# What a Helical Minibinder Needs on a DUF2867 Domain Surface

The target is a DUF2867 domain-containing protein from *Oryzomicrobium* sp. The binder is a 74-residue minibinder. Structures and binding outcomes alike are computed predictions, drawn from modelled interfaces rather than measured.

Target sequence: MPELTDRIPLASRLHGEQAAYSYRDSFTLPVRRGDLDAEGLMALFFATVPPWLSRLTALRNVLVRPFGLKTGTGPMLPIAPPFTVGQRIGLFRLLALDGREAVLGDDDRHLNFRISLLLDDNGGDGGTPALSASTLVRPHNRLGRIYLALVLPIHRLAVPAVTRRMAMLIDRAP

Starting binder sequence: DRKEDLLIAVWAALTVVVLKAARRGDDDDEEALEELVKKFRRFIENYGSNGKGFEHDLREFVEALLEFLERIAR

Predicted complex (target, then binder):
């Protein structure tokens, strides 16, 4: 079971800006390997999206179009490297690939959000590597706050499941 | 599977209703909308935690959703 906190890991490039967001969570669990880079984390993230979440996202894109919320472009299918910063993948834009952290997100008139996937090797000595999936959201208006309230229960169900599957695959890699 | 289809259907129904109500901007809808979202959250929390009361939470949510739909239809 991933550990849930409301503070972004110190090792994350988002740590210093987390105060600008009204919603914050981070799911963390230990892994046995710390040698996967940011691009590998990206690939694992999209490979571990459960089918029900993909179906829900596709339906969401149809339903929210009349209300002016952004709809995704392209599928939520497993995506292979190489990735390019600025690339749009569904509802996400790839904002950073650096070291062992990938940052996804977008800004619009209703809300800004960020997702960080971080594999912290904890310096190697005495520390256990850890995988963290962190989320920051700042709604700008009532529709953004309501939409966030709609998505959060799904997010709280989905992210631990994705994070556990990513950790399992990290631990099984040769 | 069957539970995943139900999750998607519940979320879809709620999404349409909540967004339609949010576009209306009626202050009287705010408390009812917050209560509906709270019942949805409880349903999802028990769905994910393998909690007892899954069917009870679903019934509570569906009843609240139908009441809210009648409210915004007038």
């Amino acid at each position: 079971m991933p550990e849930l906190t409301d503070r972004i890991p110190l090792a994350s490039r988002l740590h210093g800006e987390q105060a600008a967001y009204s919603y914050r969570d981070s799911f963390t669990l230990p892994v046995r390997r710390g040698d996967l880079d940011a691009e590998g984390l990206m690939a694992l993230f999209f490979a571990t999206v459960p089918p029900w979440l993909s179906r829900l996202t596709a339906l969401r894109n149809v339903l929210v179009r009349p209300f002016g919320l952004k709809t995704g472009t392209g599928p939520m299918l497993p995506i292979a490297p190489p990735f390019t910063v600025g690339q749009r993948i569904g509802l996400f834009r790839l904002l950073a690939l650096d070291g062992r952290e990938a940052v996804l997100g977008d800004d619009d008139r209703h809300l800004n959000f960020r997702i960080s996937l971080l594999l912290d090797d904890n310096g190697g000595d005495g520390g256990t590597p850890a995988l963290s999936a962190s989320t920051l959201v700042r709604p700008h208006n009532r529709l953004g706050r309501i939409y966030l309230a709609l998505v959060l229960p799904i997010h709280r169900l989905a992210v631990p499941a994705v994070t556990r599957r990513m950790a399992m695959l990290i631990d099984r890699a040769p | 599977d069957r539970k995943e289809d139900l999750l998607i259907a519940v979320w879809a129904a709620l999404t349409v209703v909540v967004l339609k109500a949010a576009r209306r901007g009626d202050d009287d809808d705010e408390e009812a909308l917050e209560e509906l979202v709270k019942k949805f959250r409880r349903f999802i929390e028990n769905y994910g935690s393998n909690g007892k009361g899954f069917e009870h939470d679903l019934r509570e949510f569906v009843e609240a959703l139908l009441e809210f739909l009648e409210r915004i239809a007038r």

In the starting model, two binder helices do the work. The first runs along a greasy strip of the target. Near its start, binder Glu4 and Leu7 meet target Trp52, Asp5 forms a salt bridge with target Arg55, and Ile8 and Trp11 cover target Leu56. Further along, Leu14, Thr15 and Val18 rest against target Leu150, while Leu19 reaches target Val64, Phe67, Leu69 and Leu143. At the far end, the side chain of Arg23 hydrogen-bonds to the backbone of target Pro66. The second helix adds Phe40, Arg41, Ile44 and Tyr47, which lie over target Pro153, Ile154 and Leu157.

This design is the first template. Each mutant below carries one replacement and is compared with the template of the moment.

## Alanine in place of Val18

What happens when a mid-sized side chain in the first helix shrinks to a single methyl group?

The predicted effect is positive, and this mutant becomes the template. Val18 touches target Ile146 and Leu150; Ala18 keeps only Leu150. A contact is lost, so the gain must come from something else. Perhaps the smaller side chain relieves crowding between the helix and the target.

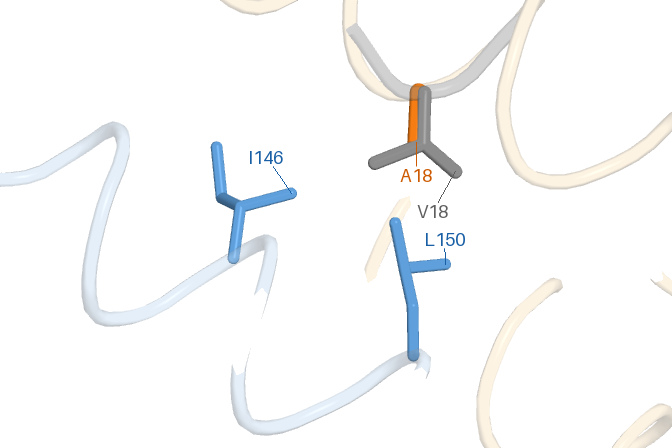
Alanine in place of Val18, with the old side chain gray, the new one orange and target residues Ile146 and Leu150 blue. Throughout, dashed lines are the polar contacts of just the one model drawn; the description keeps to bonds found in a majority of the models.

## Isoleucine in place of Glu4

Near the start of the first helix, does an oily side chain serve better than an acidic one?

This mutant is predicted to bind worse, so the template stays. Both side chains lie against target Trp52, and binder Asp27 even gains a salt bridge with target Arg142. What disappears at position 4 is a negative charge, which may be useful on a surface that has arginines nearby.

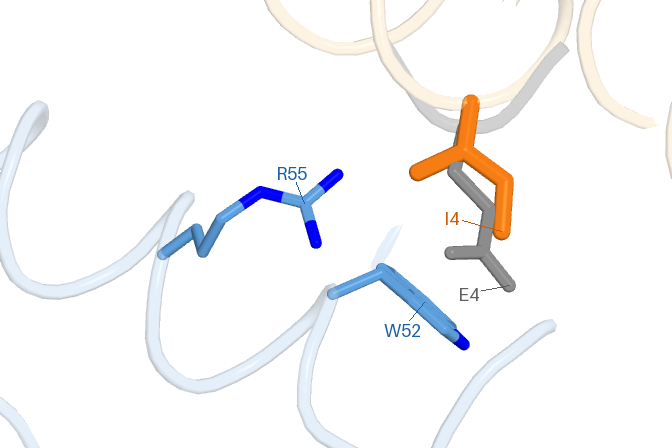
Isoleucine in place of Glu4, shown with target residues Trp52 and Arg55.

## Isoleucine in place of Leu19

Leucine and isoleucine contain the same atoms, arranged differently. Does the arrangement matter here?

It does in the model: predicted affinity falls, and the template is kept. Leu19 touches target Val64, Phe67, Leu69 and Leu143, whereas Ile19 holds on to Phe67 alone. Isoleucine branches closer to the backbone, and that shape probably fills this pocket less well.

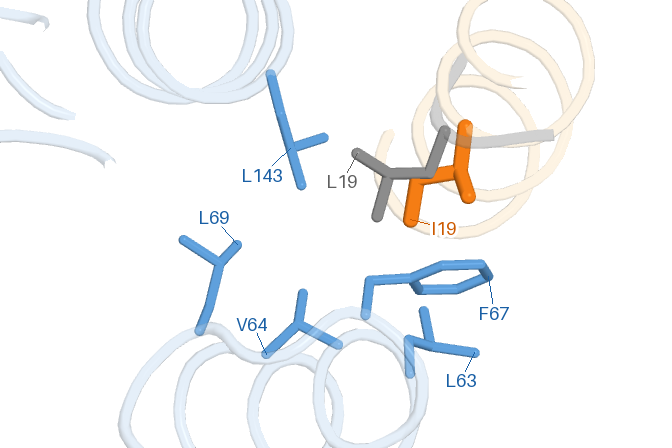
Isoleucine in place of Leu19, shown with target residues Leu63, Val64, Phe67, Leu69 and Leu143.

## Proline in place of Ile8

How does the first helix take a proline at position 8?

Computed binding goes down, and the template is unchanged. Ile8 covers target Trp52, Arg55 and Leu56, but Pro8 reaches only Leu56. Nearby, binder Leu7 loses target Ile154, though Trp11 picks up target Tyr147. Proline is smaller and fits poorly within a helix, which may account for the loss.

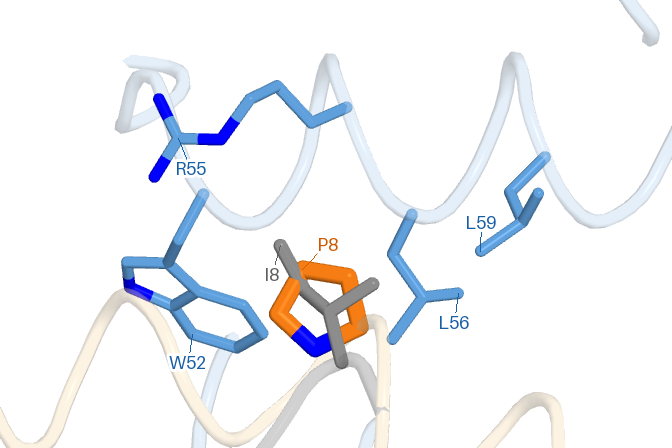
Proline in place of Ile8, shown with target residues Trp52, Arg55, Leu56 and Leu59.

## Valine in place of Glu4

Position 4 again, now with a shorter oily side chain. Is the result any different from isoleucine's?

The predicted effect is negative here too, and the template carries on. Val4 still touches target Trp52, and the salt bridge between binder Asp27 and target Arg142 appears once more. This time Leu7 lets go of target Ile154 and Ile8 of target Leu56. As with isoleucine, the missing negative charge is a likely factor.

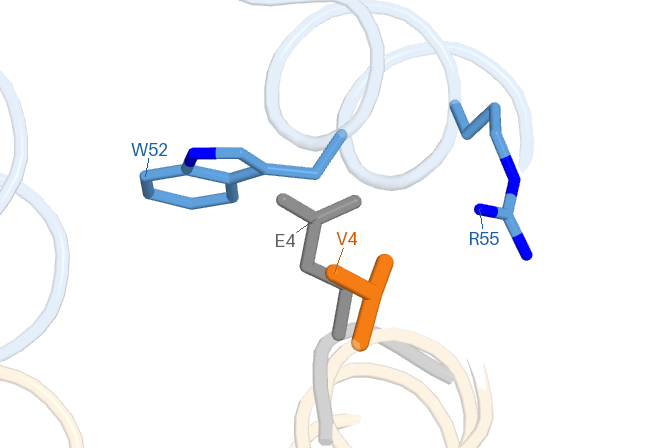
Valine in place of Glu4, shown with target residues Trp52 and Arg55.

## Phenylalanine in place of Leu7

Can a larger, aromatic side chain at position 7 make more of the greasy surface?

It is predicted to bind worse, leaving the template as it was. Yet the contacts look richer. Phe7 keeps target Trp52 and Ile154 and adds Leu157, while binder Asp27 and Glu30 gain salt bridges with target Arg142 and Arg145. The contacts therefore don't explain the drop; the extra bulk may simply fit badly.

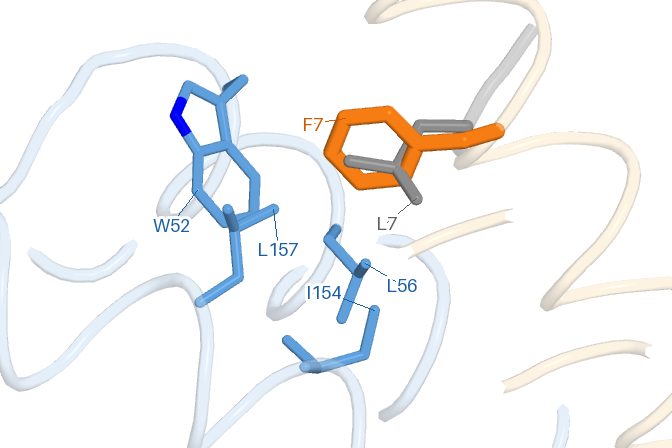
Phenylalanine in place of Leu7, shown with target residues Trp52, Leu56, Ile154 and Leu157.

## Arginine in place of Ile8

What if position 8 carries a long, positively charged side chain?

Predicted affinity falls by a large margin, and the template remains. Ile8's contacts with target Trp52, Arg55 and Leu56 vanish, and Arg8 ends up close to target Arg55, which has the same charge. The salt bridge between binder Asp5 and Arg55 is lost as well. Repulsion between the two arginines is the probable cause, and new contacts elsewhere don't make up for it.

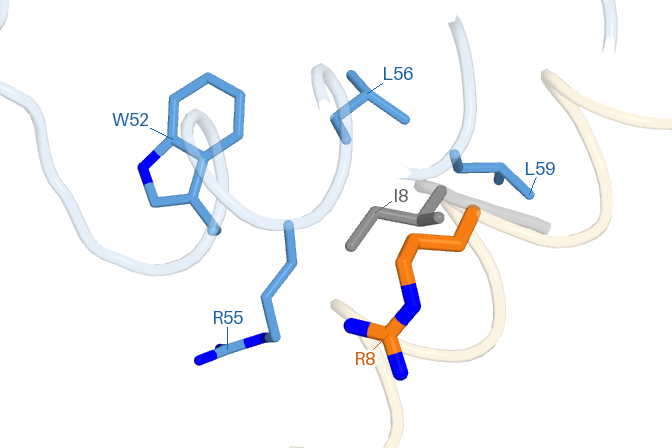
Arginine in place of Ile8, shown with target residues Trp52, Arg55, Leu56 and Leu59.

## Valine in place of Ile44

In the second helix, what does trimming one carbon from an oily side chain do?

Computed binding goes up, and this mutant is the new template. Val44 touches the same target residues as Ile44, Pro153 and Leu157. Elsewhere, binder Leu19 gains target Leu150 while Ala12 loses target Leu59. These small shifts don't clearly explain the improvement, though a slightly slimmer side chain may sit more comfortably here.

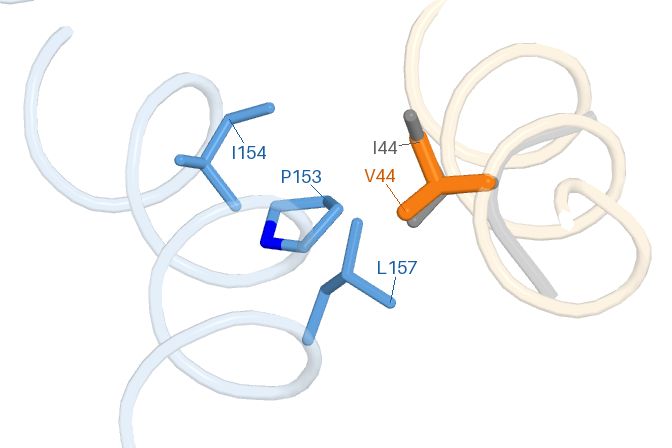
Valine in place of Ile44, shown with target residues Pro153, Ile154 and Leu157.

## Alanine in place of Leu14

Leu14 is a large oily residue facing an oily target. What follows if most of it is removed?

The mutant is predicted to bind better and takes over as the template. Ala14 hardly reaches target Leu150, which Leu14 had covered, and the side chain of Trp11 gives up its hydrogen bond to that residue's backbone. In exchange, Phe40 now meets Leu150, Leu19 meets target Tyr147, and the backbone of Ala22 hydrogen-bonds to target Arg142. Less bulk at position 14 may let the helices settle into this new arrangement.

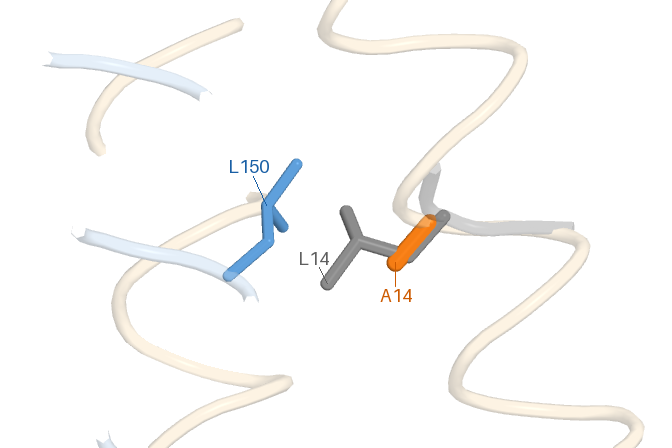
Alanine in place of Leu14, shown with target residue Leu150.

## Arginine in place of Lys3

Does it matter which positively charged residue sits at position 3?

Predicted affinity is about level, so the template stays. Neither Lys3 nor Arg3 makes a steady contact with the target, and the charge is the same. With so little changed at the interface, a flat result is unsurprising.

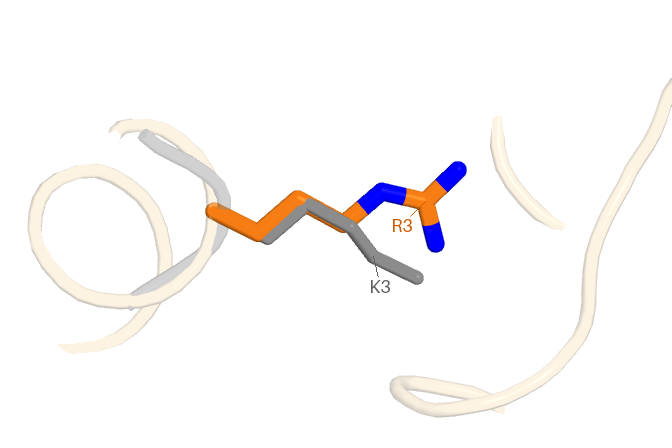
Arginine in place of Lys3, with no target residue close enough to be drawn.

## Phenylalanine in place of Tyr47

The two side chains differ by one hydroxyl group. Does the second helix need it?

Apparently not: the predicted effect is neutral, and the template is retained. Tyr47 and Phe47 both lie against target Leu157. The aromatic ring seems to supply what matters at this oily contact.

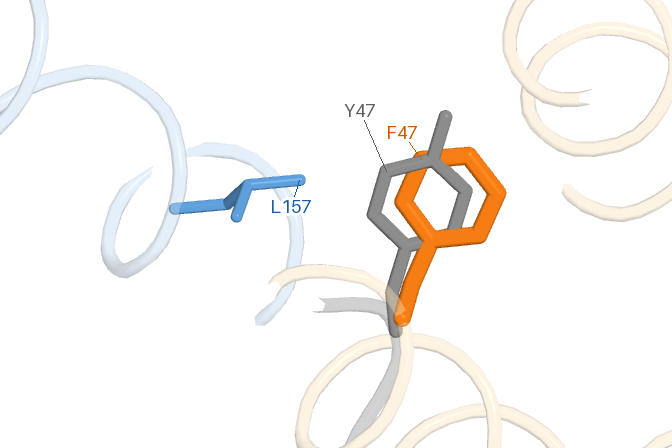
Phenylalanine in place of Tyr47, shown with target residue Leu157.

## Leucine in place of Val37

Val37 sits in the second helix. Is there anything to gain from a longer oily side chain?

Computed binding hardly moves, and the template is kept. Val37 only grazes target Ala149 and Leu150, while Leu37 rests firmly on both. Binder Leu19 also regains target Val64 and Leu150, but Phe40 loses target Ile154. Gains in one place may be offset by the loss in another.

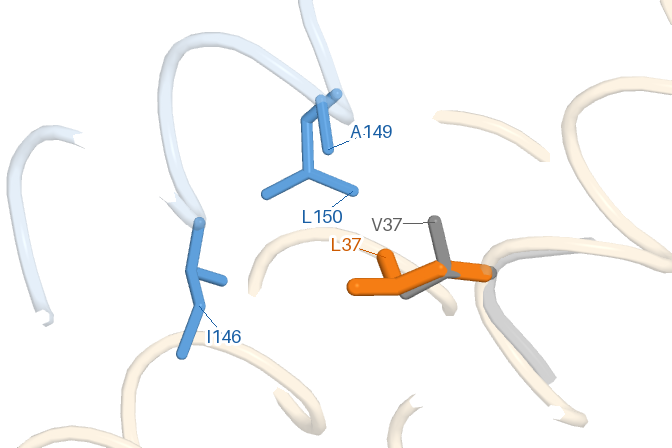
Leucine in place of Val37, shown with target residues Ile146, Ala149 and Leu150.

## Methionine in place of Leu19

Position 19 returns, this time with a long, flexible, oily side chain. How does it compare with leucine?

It is predicted to bind about equally well, so the template does not change. In the current template Leu19 touches target Phe67, Leu143 and Tyr147, and Met19 touches the same three. Unlike isoleucine, methionine has no branch next to the backbone, which may be why it can stand in for leucine.

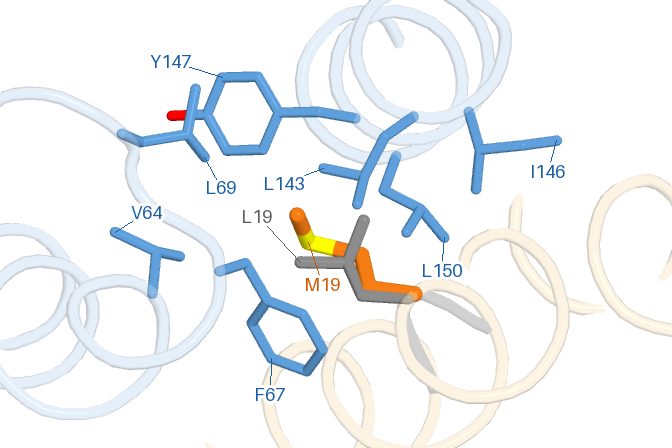
Methionine in place of Leu19, shown with target residues Val64, Phe67, Leu69, Leu143, Ile146, Tyr147 and Leu150.

## Lysine in place of Thr15

What becomes of the middle of the first helix when a small side chain gives way to a long, charged one?

The predicted effect is strongly negative, and the template stands. Thr15 lies against target Leu150. For Lys15 the model finds no placement it can trust, so there are no reliable new contacts to read. A bulky positive charge is probably a poor match for this oily spot.

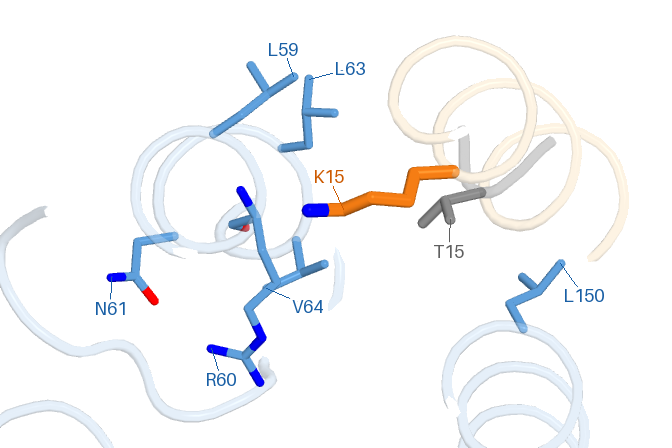
Lysine in place of Thr15, laid onto the earlier design's pose, with target residues Leu59, Arg60, Asn61, Leu63, Val64 and Leu150.

## Glutamate in place of Val16

One position along, how does an acidic side chain compare with an oily one?

Predicted affinity neither rises nor falls appreciably, and the template is retained. Glu16 still touches target Leu63, as Val16 does, and neighbouring Thr15 gains a contact with the same leucine. The charged end may remain in water while the rest of the side chain covers Leu63.

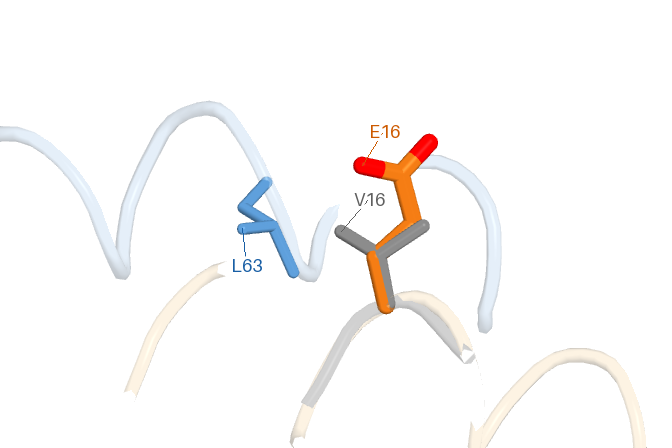
Glutamate in place of Val16, shown with target residue Leu63.

## The best design

The overall best is the template carrying Ala14, Ala18 and Val44. It is predicted to bind far better than the starting design, and its modelled interface is confident.

Final binder sequence: DRKEDLLIAVWAAATVVALKAARRGDDDDEEALEELVKKFRRFVENYGSNGKGFEHDLREFVEALLEFLERIAR

Most of the original contacts survive. New in the final model are a salt bridge between binder Glu30 and target Arg142, a backbone hydrogen bond from Ala22 to that same arginine, and contacts from Ala22 and Leu33 to target Ile146.

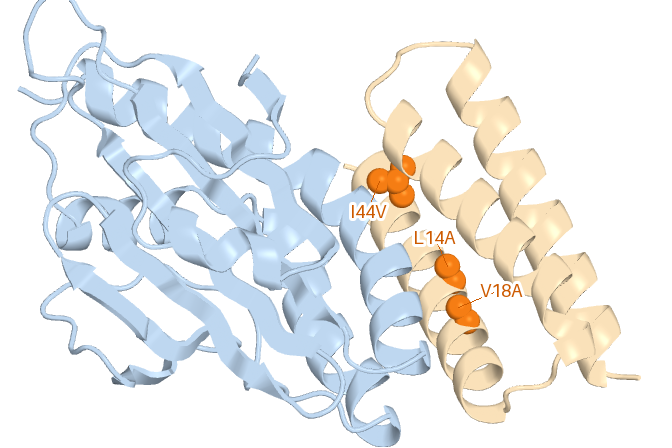
The whole final complex, target pale blue and binder pale orange, with the side chains that differ from the start as orange spheres.

## What this target wants from a binder

The predictions favor a first helix that is oily where it meets the target, but not bulky everywhere. Position 7 prefers leucine to phenylalanine. Position 8 wants an oily residue that suits a helix: proline weakens the prediction and arginine, facing target Arg55, harms it badly. Position 19 accepts leucine or methionine, but not isoleucine.

Small side chains are favored at positions 14 and 18, where alanine improves the prediction despite touching less of the target. In the second helix, valine is favored over isoleucine at position 44. More contacts do not always mean a better prediction.

Charge depends on place. Glu4 is preferred to either oily replacement, and Asp5 pairs with target Arg55 in the final model. Avoid lysine at position 15, against target Leu150. Position 16 tolerates glutamate, and positions 3, 37 and 47 tolerate the close relatives tried there. Trp11, Arg23 and Phe40 also hold prominent contacts, but no replacement tests them, so their importance remains an inference.